Designing a minibinder against methylglyoxal synthase

The target is methylglyoxal synthase, an enzyme that converts dihydroxyacetone phosphate into methylglyoxal. The binding site spans several helices and nearby loops, with a nonpolar centre bordered by charged side chains.

Target sequence: MTVKKIALVAHDRMKKELIEWIKKHQNLLKHHELYATGSTGQAIEKTLNVTVTKMESGPLGGDLQLGAKIVNKEIDILIFFWDPLEAQPHDPDVRALLRIAVVWNLPVACNASTADYLLTSPLFDSDYHPETPDYEAYRNRII

Starting binder, 81 residues in three helices: MSIEEVFNILEAKILDYVDKALTEGANNPKIRKKYREKAVETFVDLAVLIPEAHYKGDEKLEKIILKKFNKAAEKILAIKQ

Structure prediction before any mutation:
């Protein structure tokens, strides 16, 4: 079993659902490195009785810190329960985090059912790392 | 344009937005938030270039631009929200 670096994020209205999901899977998640923002990280530590690497709170840039960690290859999986009743993430740091995860071809789960698939995949137990895409064409579109 | 040339353009945009957030936005939270948001949006475009350097096997370039990327992240994070 390979230790995974798992980022756990939720919109305010989805924090309870995320915490319930974590409790459901706590025996598995205990064996991995967990990263979270602010109060979500505190709740995880209380629930799992383990250490979580905590970023700053959302207002202090925690989501952007997670995005930078993805680029530095310090995160393997992003679990991000977002509020389906928001037309789009209002926080630019949250939008940046999601875009960076896509750019880096990171496994992302935005709901409990997808997160369950990730945790039960044979790839989760392996040393699987997604391939870095070739973005040469994208560079020409930015400018 | 090369990876490095595009990176330098985007980096300069980020630094300009950070400067405006800290100067024009020093006592105006709306202006500060506006420029911080522009810096964050440009920061994502900057992040795309690191995988490209990696894919091409240019380890020296990848290391250089990753270091600059991390410094840009620190500057954006220092902007008071």
């Amino acid at each position: 079993m390979t230790v995974k670096k798992i980022a756990l994020v939720a919109h305010d209205r989805m924090k309870k659902e995320l915490i319930e999901w974590i409790k459901k899977h706590q025996n598995l998640l205990k064996h991995h490195e967990l990263y979270a923002t602010g109060s979500t990280g505190q709740a995880i530590e209380k629930t799992l009785n383990v250490t979580v690497t905590k970023m700053e709170s959302g207002p202090l840039g925690g989501d952007l810190q997670l995005g930078a960690k993805i680029v530095n290859k310090e995160i393997d999986i992003l679990i991000f329960f977002w509020d389906p009743l928001e037309a789009q993430p209002h926080d630019p740091d949250v939008r940046a985090l999601l875009r960076i995860a896509v750019v880096w071809n990171l496994p992302v789960a935005c709901n409990a059912s997808t997160a369950d698939y990730l945790l039960t995949s044979p790839l989760f137990d392996s040393d699987y790392h997604p391939e870095t895409p070739d973005y040469e064409a994208y560079r020409n579109r930015i400018i | 344009m090369s990876i490095e040339e595009v990176f330098n353009i985007l980096e300069a945009k980020i630094l300009d937005y950070v400067d405006k957030a800290l100067t024009e936005g020093a006592n105006n939270p709306k202006i500060r938030k506006k420029y911080r948001e522009k810096a964050v949006e440009t920061f994502v475009d900057l992040a795309v270039l690191i995988p490209e350097a990696h894919y091409k096997g240019d380890e020296k370039l990848e290391k250089i631009i990753l270091k600059k990327f991390n410094k840009a992240a620190e500057k954006i994070l220092a902007i008071k929200q």

The binder lays helix 2 across target L64, I100, V103 and W104, with target D93 and R95 toward one end and the target's T132 to Y135 loop toward the other. Helix 1 meets target R139 and I143, while helix 3 follows the target from G61 to N72. All structures here are predicted, and every verdict on binding is computed from their interfaces rather than measured.

Mutations are always in the binder, and target residues are labelled as such. Each mutant is made from, and compared with, the baseline, meaning the best design so far.

1. What does K13->R / Y55->K do to the starting design? Result: Predicted affinity increases, and this mutant becomes the baseline. On helix 2, Y55 rests against target D134, whereas K55 hydrogen-bonds to the backbone of target T132 and P133. A flexible donor plausibly suits the carbonyls of this loop. R13 on helix 1 adds a glancing contact with target I142 and I143, and K56 loses its salt bridge to target E136. Neither mutation can be credited alone.

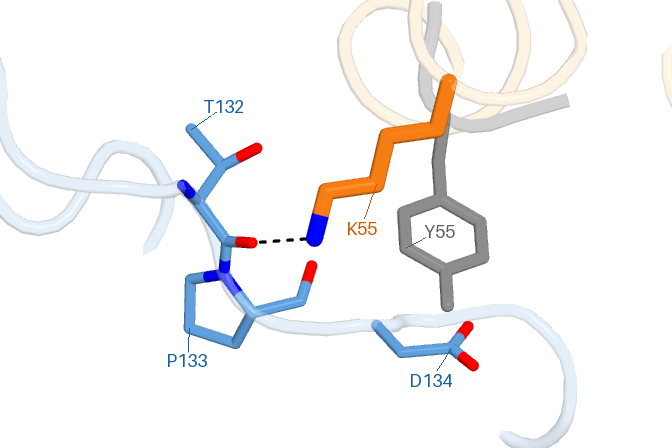
Y55->K beside target T132, P133 and D134, with the old side chain gray, the new one orange and target residues blue. Only one of the repeated predictions is pictured each time, with dashes for its possible hydrogen bonds; some don't hold up in repeat predictions, and the text doesn't count them.

2. How does S2->T / I50->V compare? Result: Predicted binding is about the same, so the baseline stays. Either residue at position 2, near the chain's start, only grazes target R139. On helix 2, V50 keeps isoleucine's contact with target W104 and adds target V71, suggesting that either branched side chain fits this nonpolar patch.

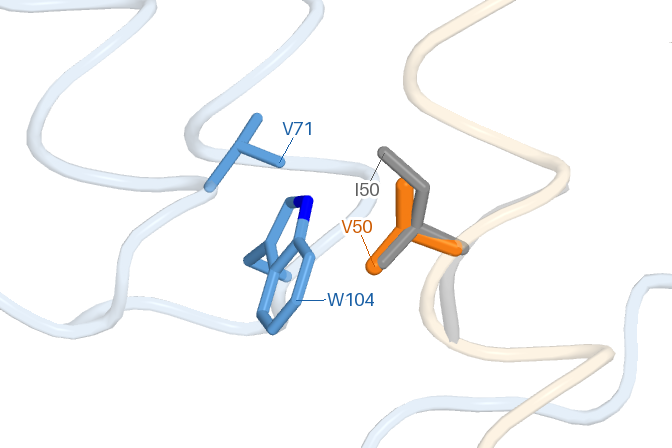
I50->V beside target V71 and W104.

3. What follows from A47->R / F69->D? Result: The mutant is predicted to bind far worse and is dropped. In the baseline, A47 on helix 2 lies close to target V71, I100 and W104, and F69 on helix 3 covers target A68 and V71. The mutant cannot be placed reliably, so its contacts are unknown, but putting charges against this nonpolar surface is a likely problem.

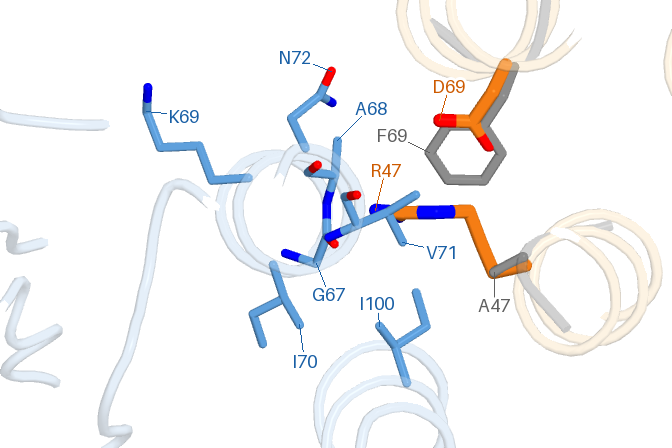
A47->R / F69->D laid onto the earlier design's pose, near target A68, V71, N72 and I100.

4. What is the effect of T6->V's reverse, V6->T, together with K55->R? Result: This pair is predicted to bind better, and both mutations carry forward. On helix 1, T6 keeps valine's contacts with target R139 and I143 but not I142. R55 preserves the hydrogen bonds to the backbone of target T132 and P133, while its packing shifts from target T132 to D134. Arginine's broad, positive tip may suit that acidic loop, though its contribution is not isolated.

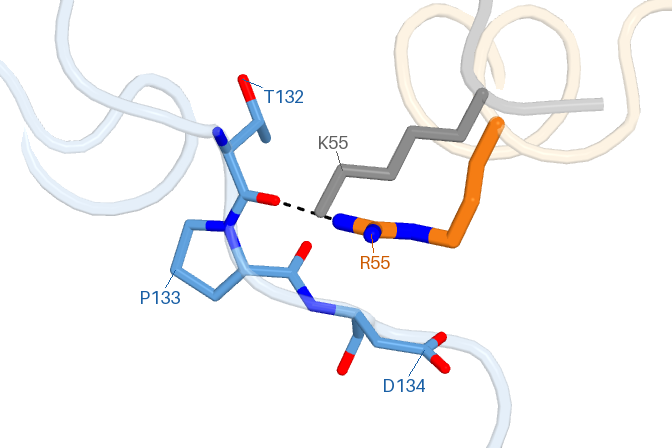
K55->R with target T132, P133 and D134.

5. How does R13->K / E41->Y / L49->I / A73->G fare? Result: Predicted affinity decreases, and the baseline holds. On helix 2, Y41 trades a salt bridge with target R95 for a hydrogen bond to it and packing against target P92 and R95. E37 loses its bridge to that arginine too. K13 and G73 give up light contacts, while I49 still meets target R139. Weaker charge pairing could contribute, as could a flexible glycine within helix 3.

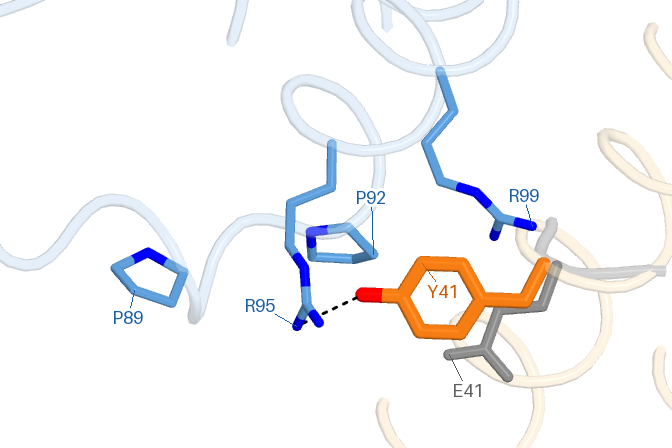
E41->Y among target P89, P92, R95 and R99.

6. What happens with R13->N / F43->E / F69->L / I76->L? Result: Predicted affinity decreases sharply, so none is kept. F43 on helix 2 lies against target L64, but E43 finds no lasting partner, and V40 also loses that leucine. L69 retains target V71 without A68, L76 still reaches target L64, and N13 loses a faint contact. The likely cost is thinner nonpolar packing, with a carboxylate brought beside it.

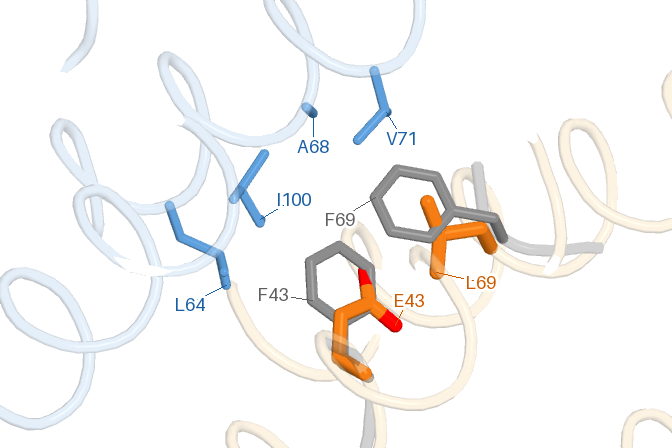
F69->L and F43->E near target L64, A68, V71 and I100.

7. Where does S2->Y / P51->H / N70->H / L77->T lead? Result: It is predicted to bind much worse and is set aside. On helix 2, H51 extends proline's contacts with target W104 and T132 to target V103, P133 and Y135, adding a backbone hydrogen bond. On helix 3, however, H70 exchanges a hydrogen bond with target N72 for contact with target A68, and T77 loses target Q65. Y2 has no stable partner, and M1 and T6 lose contacts with target R139. Gains at one spot may come at the expense of fit elsewhere.

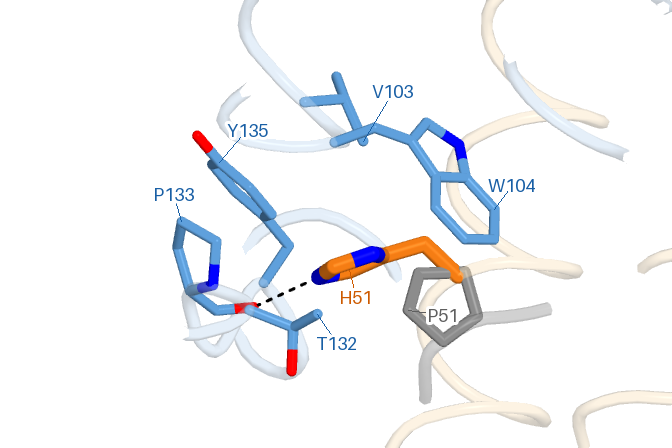
P51->H with target V103, W104, T132, P133 and Y135.

8. What does E37->R / E52->R / R55->Y / N70->V produce? Result: Predicted affinity decreases greatly, and the baseline remains. No reliable arrangement of the complex emerges, so only the old contacts offer clues. E37 and E52 on helix 2 pair with target R95 and R139, and arginines there would probably be repelled. The side chains that hydrogen-bond to the target loop and to target N72 are replaced as well.

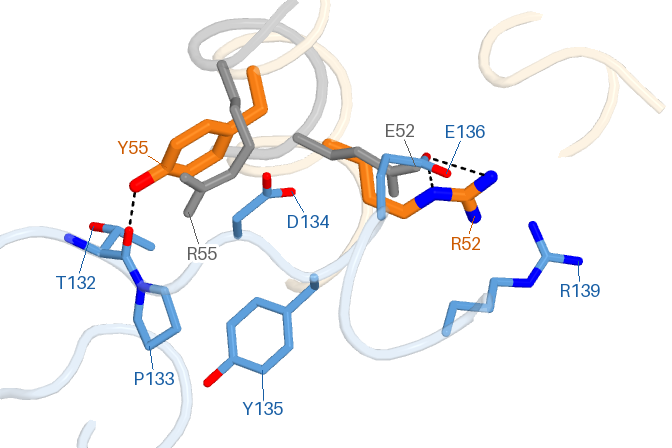
R55->Y and E52->R with target T132 to E136 and R139.

9. What comes of I3->V / R36->K? Result: The mutant is predicted to bind far worse and is discarded. V3 on helix 1 keeps the contact with target R139. On helix 2, K36 loses arginine's salt bridge to target D93 and merely brushes target P59 and L60. The bridge from E37 to target R95 also disappears, as does some packing by L10 and A47. Position 36 is the likelier cause, perhaps because lysine lacks arginine's reach and forked tip.

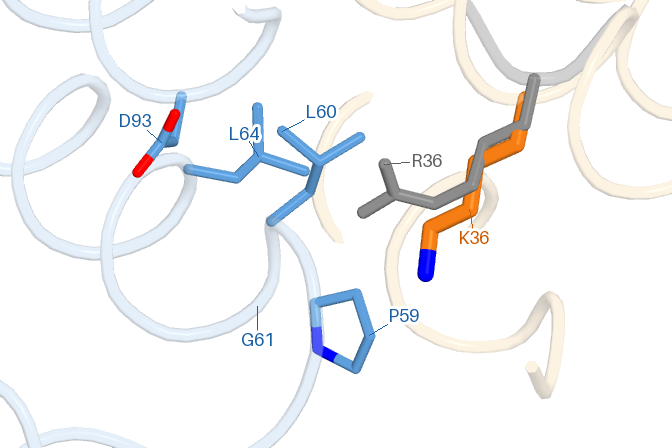
R36->K near target P59, L60 and D93.

10. How does the design respond to F43->P / P51->Q? Result: A large decrease in predicted affinity leaves the baseline in place. P43 loses target L64, while neighbouring V40 and V44 lose target L64 and I100, respectively. Q51 gains hydrogen bonds to the backbone of target V103 and P133, but E52 now sits near the like charge of target E136. Removing the ring, placing proline mid-helix and enlarging residue 51 could each disturb how helix 2 sits.

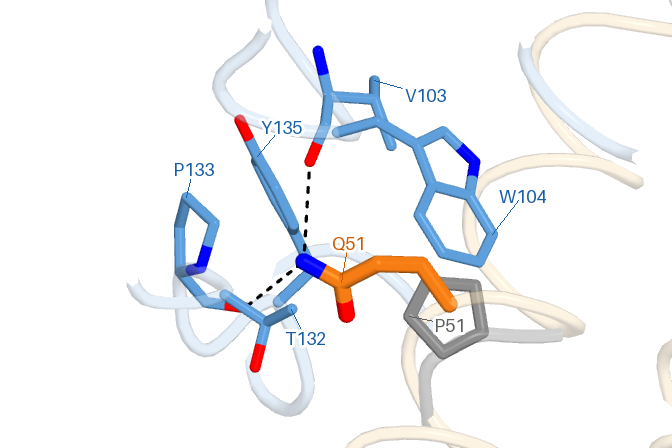
P51->Q among target V103, W104, T132 and P133.

11. What is the outcome of F43->L / E52->W? Result: Predicted affinity is essentially unchanged, and the pair is not adopted. L43 stays nonpolar but only skims target L64. W52 gives up the salt bridge to target R139 and lies against target E136 and R139, while T6 and L49 lose that arginine. The broad indole may compensate through packing, so the bridge appears replaceable.

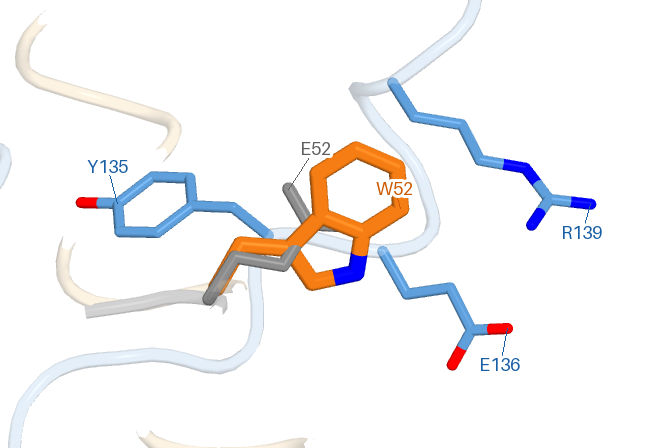
E52->W beside target Y135, E136 and R139.

12. How does E37->Y / R55->K / I76->W / Q81->E turn out? Result: It is predicted to bind much worse and goes no further. Y37 keeps target P92 but loses the bridge to target R95, and K55 loses the hydrogen bond to target P133. W76 spreads from target L64 to G61 and D93, while terminal E81 loses glutamine's hydrogen bond to the backbone of target P59. V44, D45 and A47 also lose contacts, so the damage may be spread across the interface.

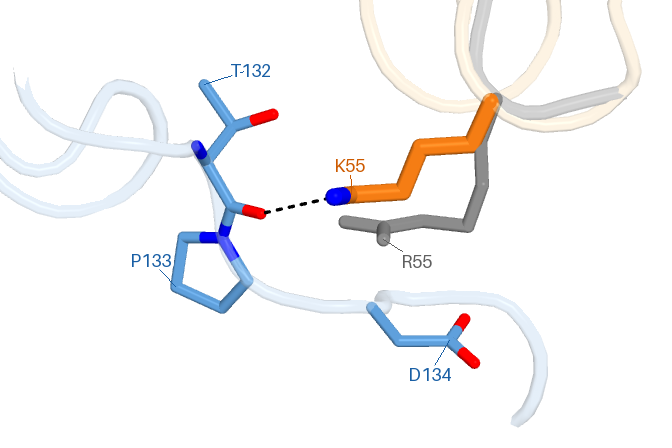
R55->K against target T132, P133 and D134.

13. What about L49->M / E52->Y? Result: Predicted affinity decreases steeply, and the baseline stands. M49 on helix 2 touches target R139 as leucine does. Y52 loses the salt bridge but lies along target E136 and R139, and T6 loses target R139. These changes closely resemble those tolerated in mutant 11, so the contacts do not explain the difference.

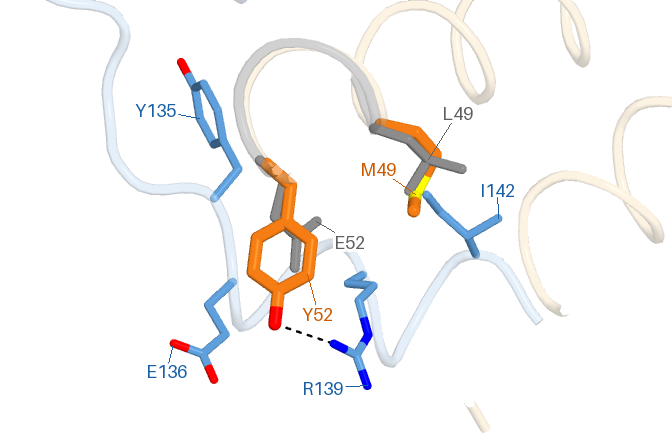
E52->Y and L49->M near target Y135, E136, R139 and I142.

14. What does T6->W / E37->F / V40->L / D45->F bring? Result: This mutant is predicted to bind far worse and is not retained. On helix 2, F37 loses the bridge to target R95, and F45 loses both the bridge to target R99 and the hydrogen bond to target Y138. L40 adds target P92, D93 and A96. W6 keeps threonine's partners, but M1 and I9 lose theirs. Extra nonpolar bulk seems a poor exchange for these polar contacts.

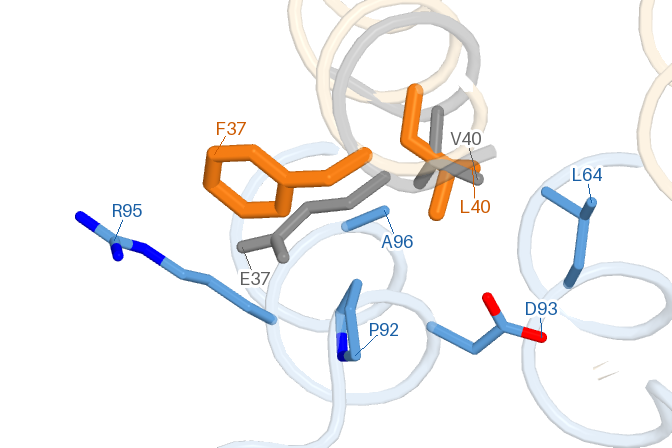
V40->L and E37->F with target L64, P92, D93, R95 and A96.

15. How does I50->V / P51->A / E52->D / R55->H compare? Result: Predicted affinity increases, and all four mutations enter the baseline. V50 adds target V71, although it does so without a gain in mutant 2. A51 keeps target W104 and exchanges target T132 for Y135. D52 retains the bridge to target R139 and touches target Y135, despite nearing the negative charge of target D134. H55 keeps the hydrogen bond to the backbone of target T132 and rests on target P133 and D134. Elsewhere, F43 and A47 gain target I100, while D45 loses its bridge to target R99. Together, the smaller side chains may let helix 2 settle more snugly.

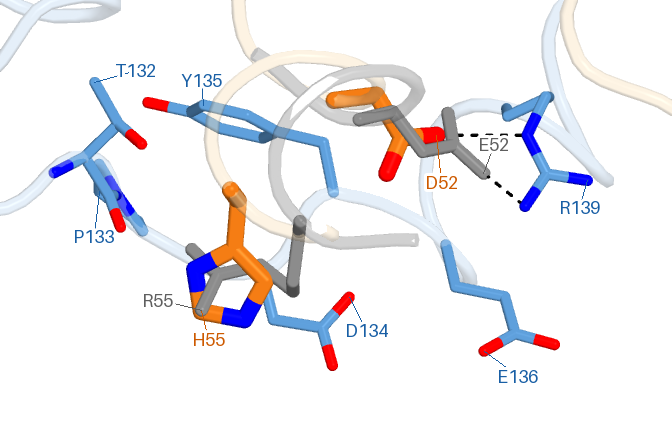
R55->H and E52->D beside target T132 to E136 and R139.

16. What happens with V40->P / D52->E / E62->R / L77->F? Result: The mutant is predicted to bind about as well, so the baseline is kept. P40 retains target L64 and P92. E52 keeps its bridge and adds a hydrogen bond to the backbone of target E136, but approaches that residue's charge. On helix 3, R62 loses the bridge to target K73 and F77 loses target G61. E37 and E41 lose their bridges to target R95, while H54 and K56 gain polar contacts with target K73 and E136. Gains and losses may roughly cancel.

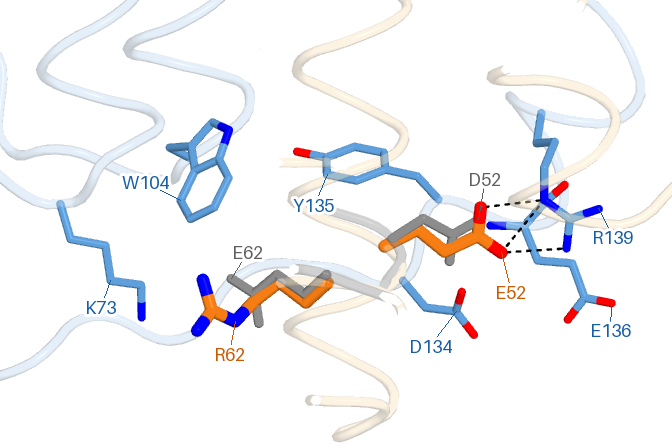
D52->E and E62->R near target K73, D134, E136 and R139.

Mutant 15 is the best design overall and is predicted to bind far better than the start, with a confidently modelled interface. It carries V6->T / K13->R / I50->V / P51->A / E52->D / Y55->H.

Final sequence: MSIEETFNILEARILDYVDKALTEGANNPKIRKKYREKAVETFVDLAVLVADAHHKGDEKLEKIILKKFNKAAEKILAIKQ

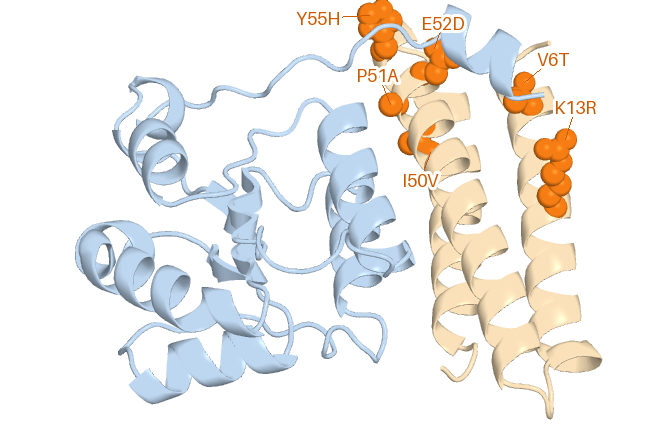
The final complex, with the target pale blue, the binder pale orange and side chains that differ from the start as orange spheres.

Against this target, the predictions favor a nonpolar face on helix 2, with V40, F43, V44, A47, V48 and V50 covering the patch around target L64, I100, V103 and W104. F69, I76 and L77 extend that face along helix 3, and helix 1 packs against target R139, I142 and I143. Near the target loop, they favor a small residue at 51, an acid at 52 facing target R139, and a side chain at 55 that hydrogen-bonds to the target backbone. Tryptophan at 52 is tolerated in one combination. Around the rim, they favor R36 for target D93, acids at 37 and 41 for target R95, D45 for target Y138 and N70 for target N72, although some salt bridges can lapse without a net cost.

The predictions argue against charges at 43, 47 or 69, proline at 43, larger residues at 51, arginines facing target R95 or R139, and treating lysine as equivalent to arginine at 36. Every mutant combines several mutations, so each preference for a single position remains an inference.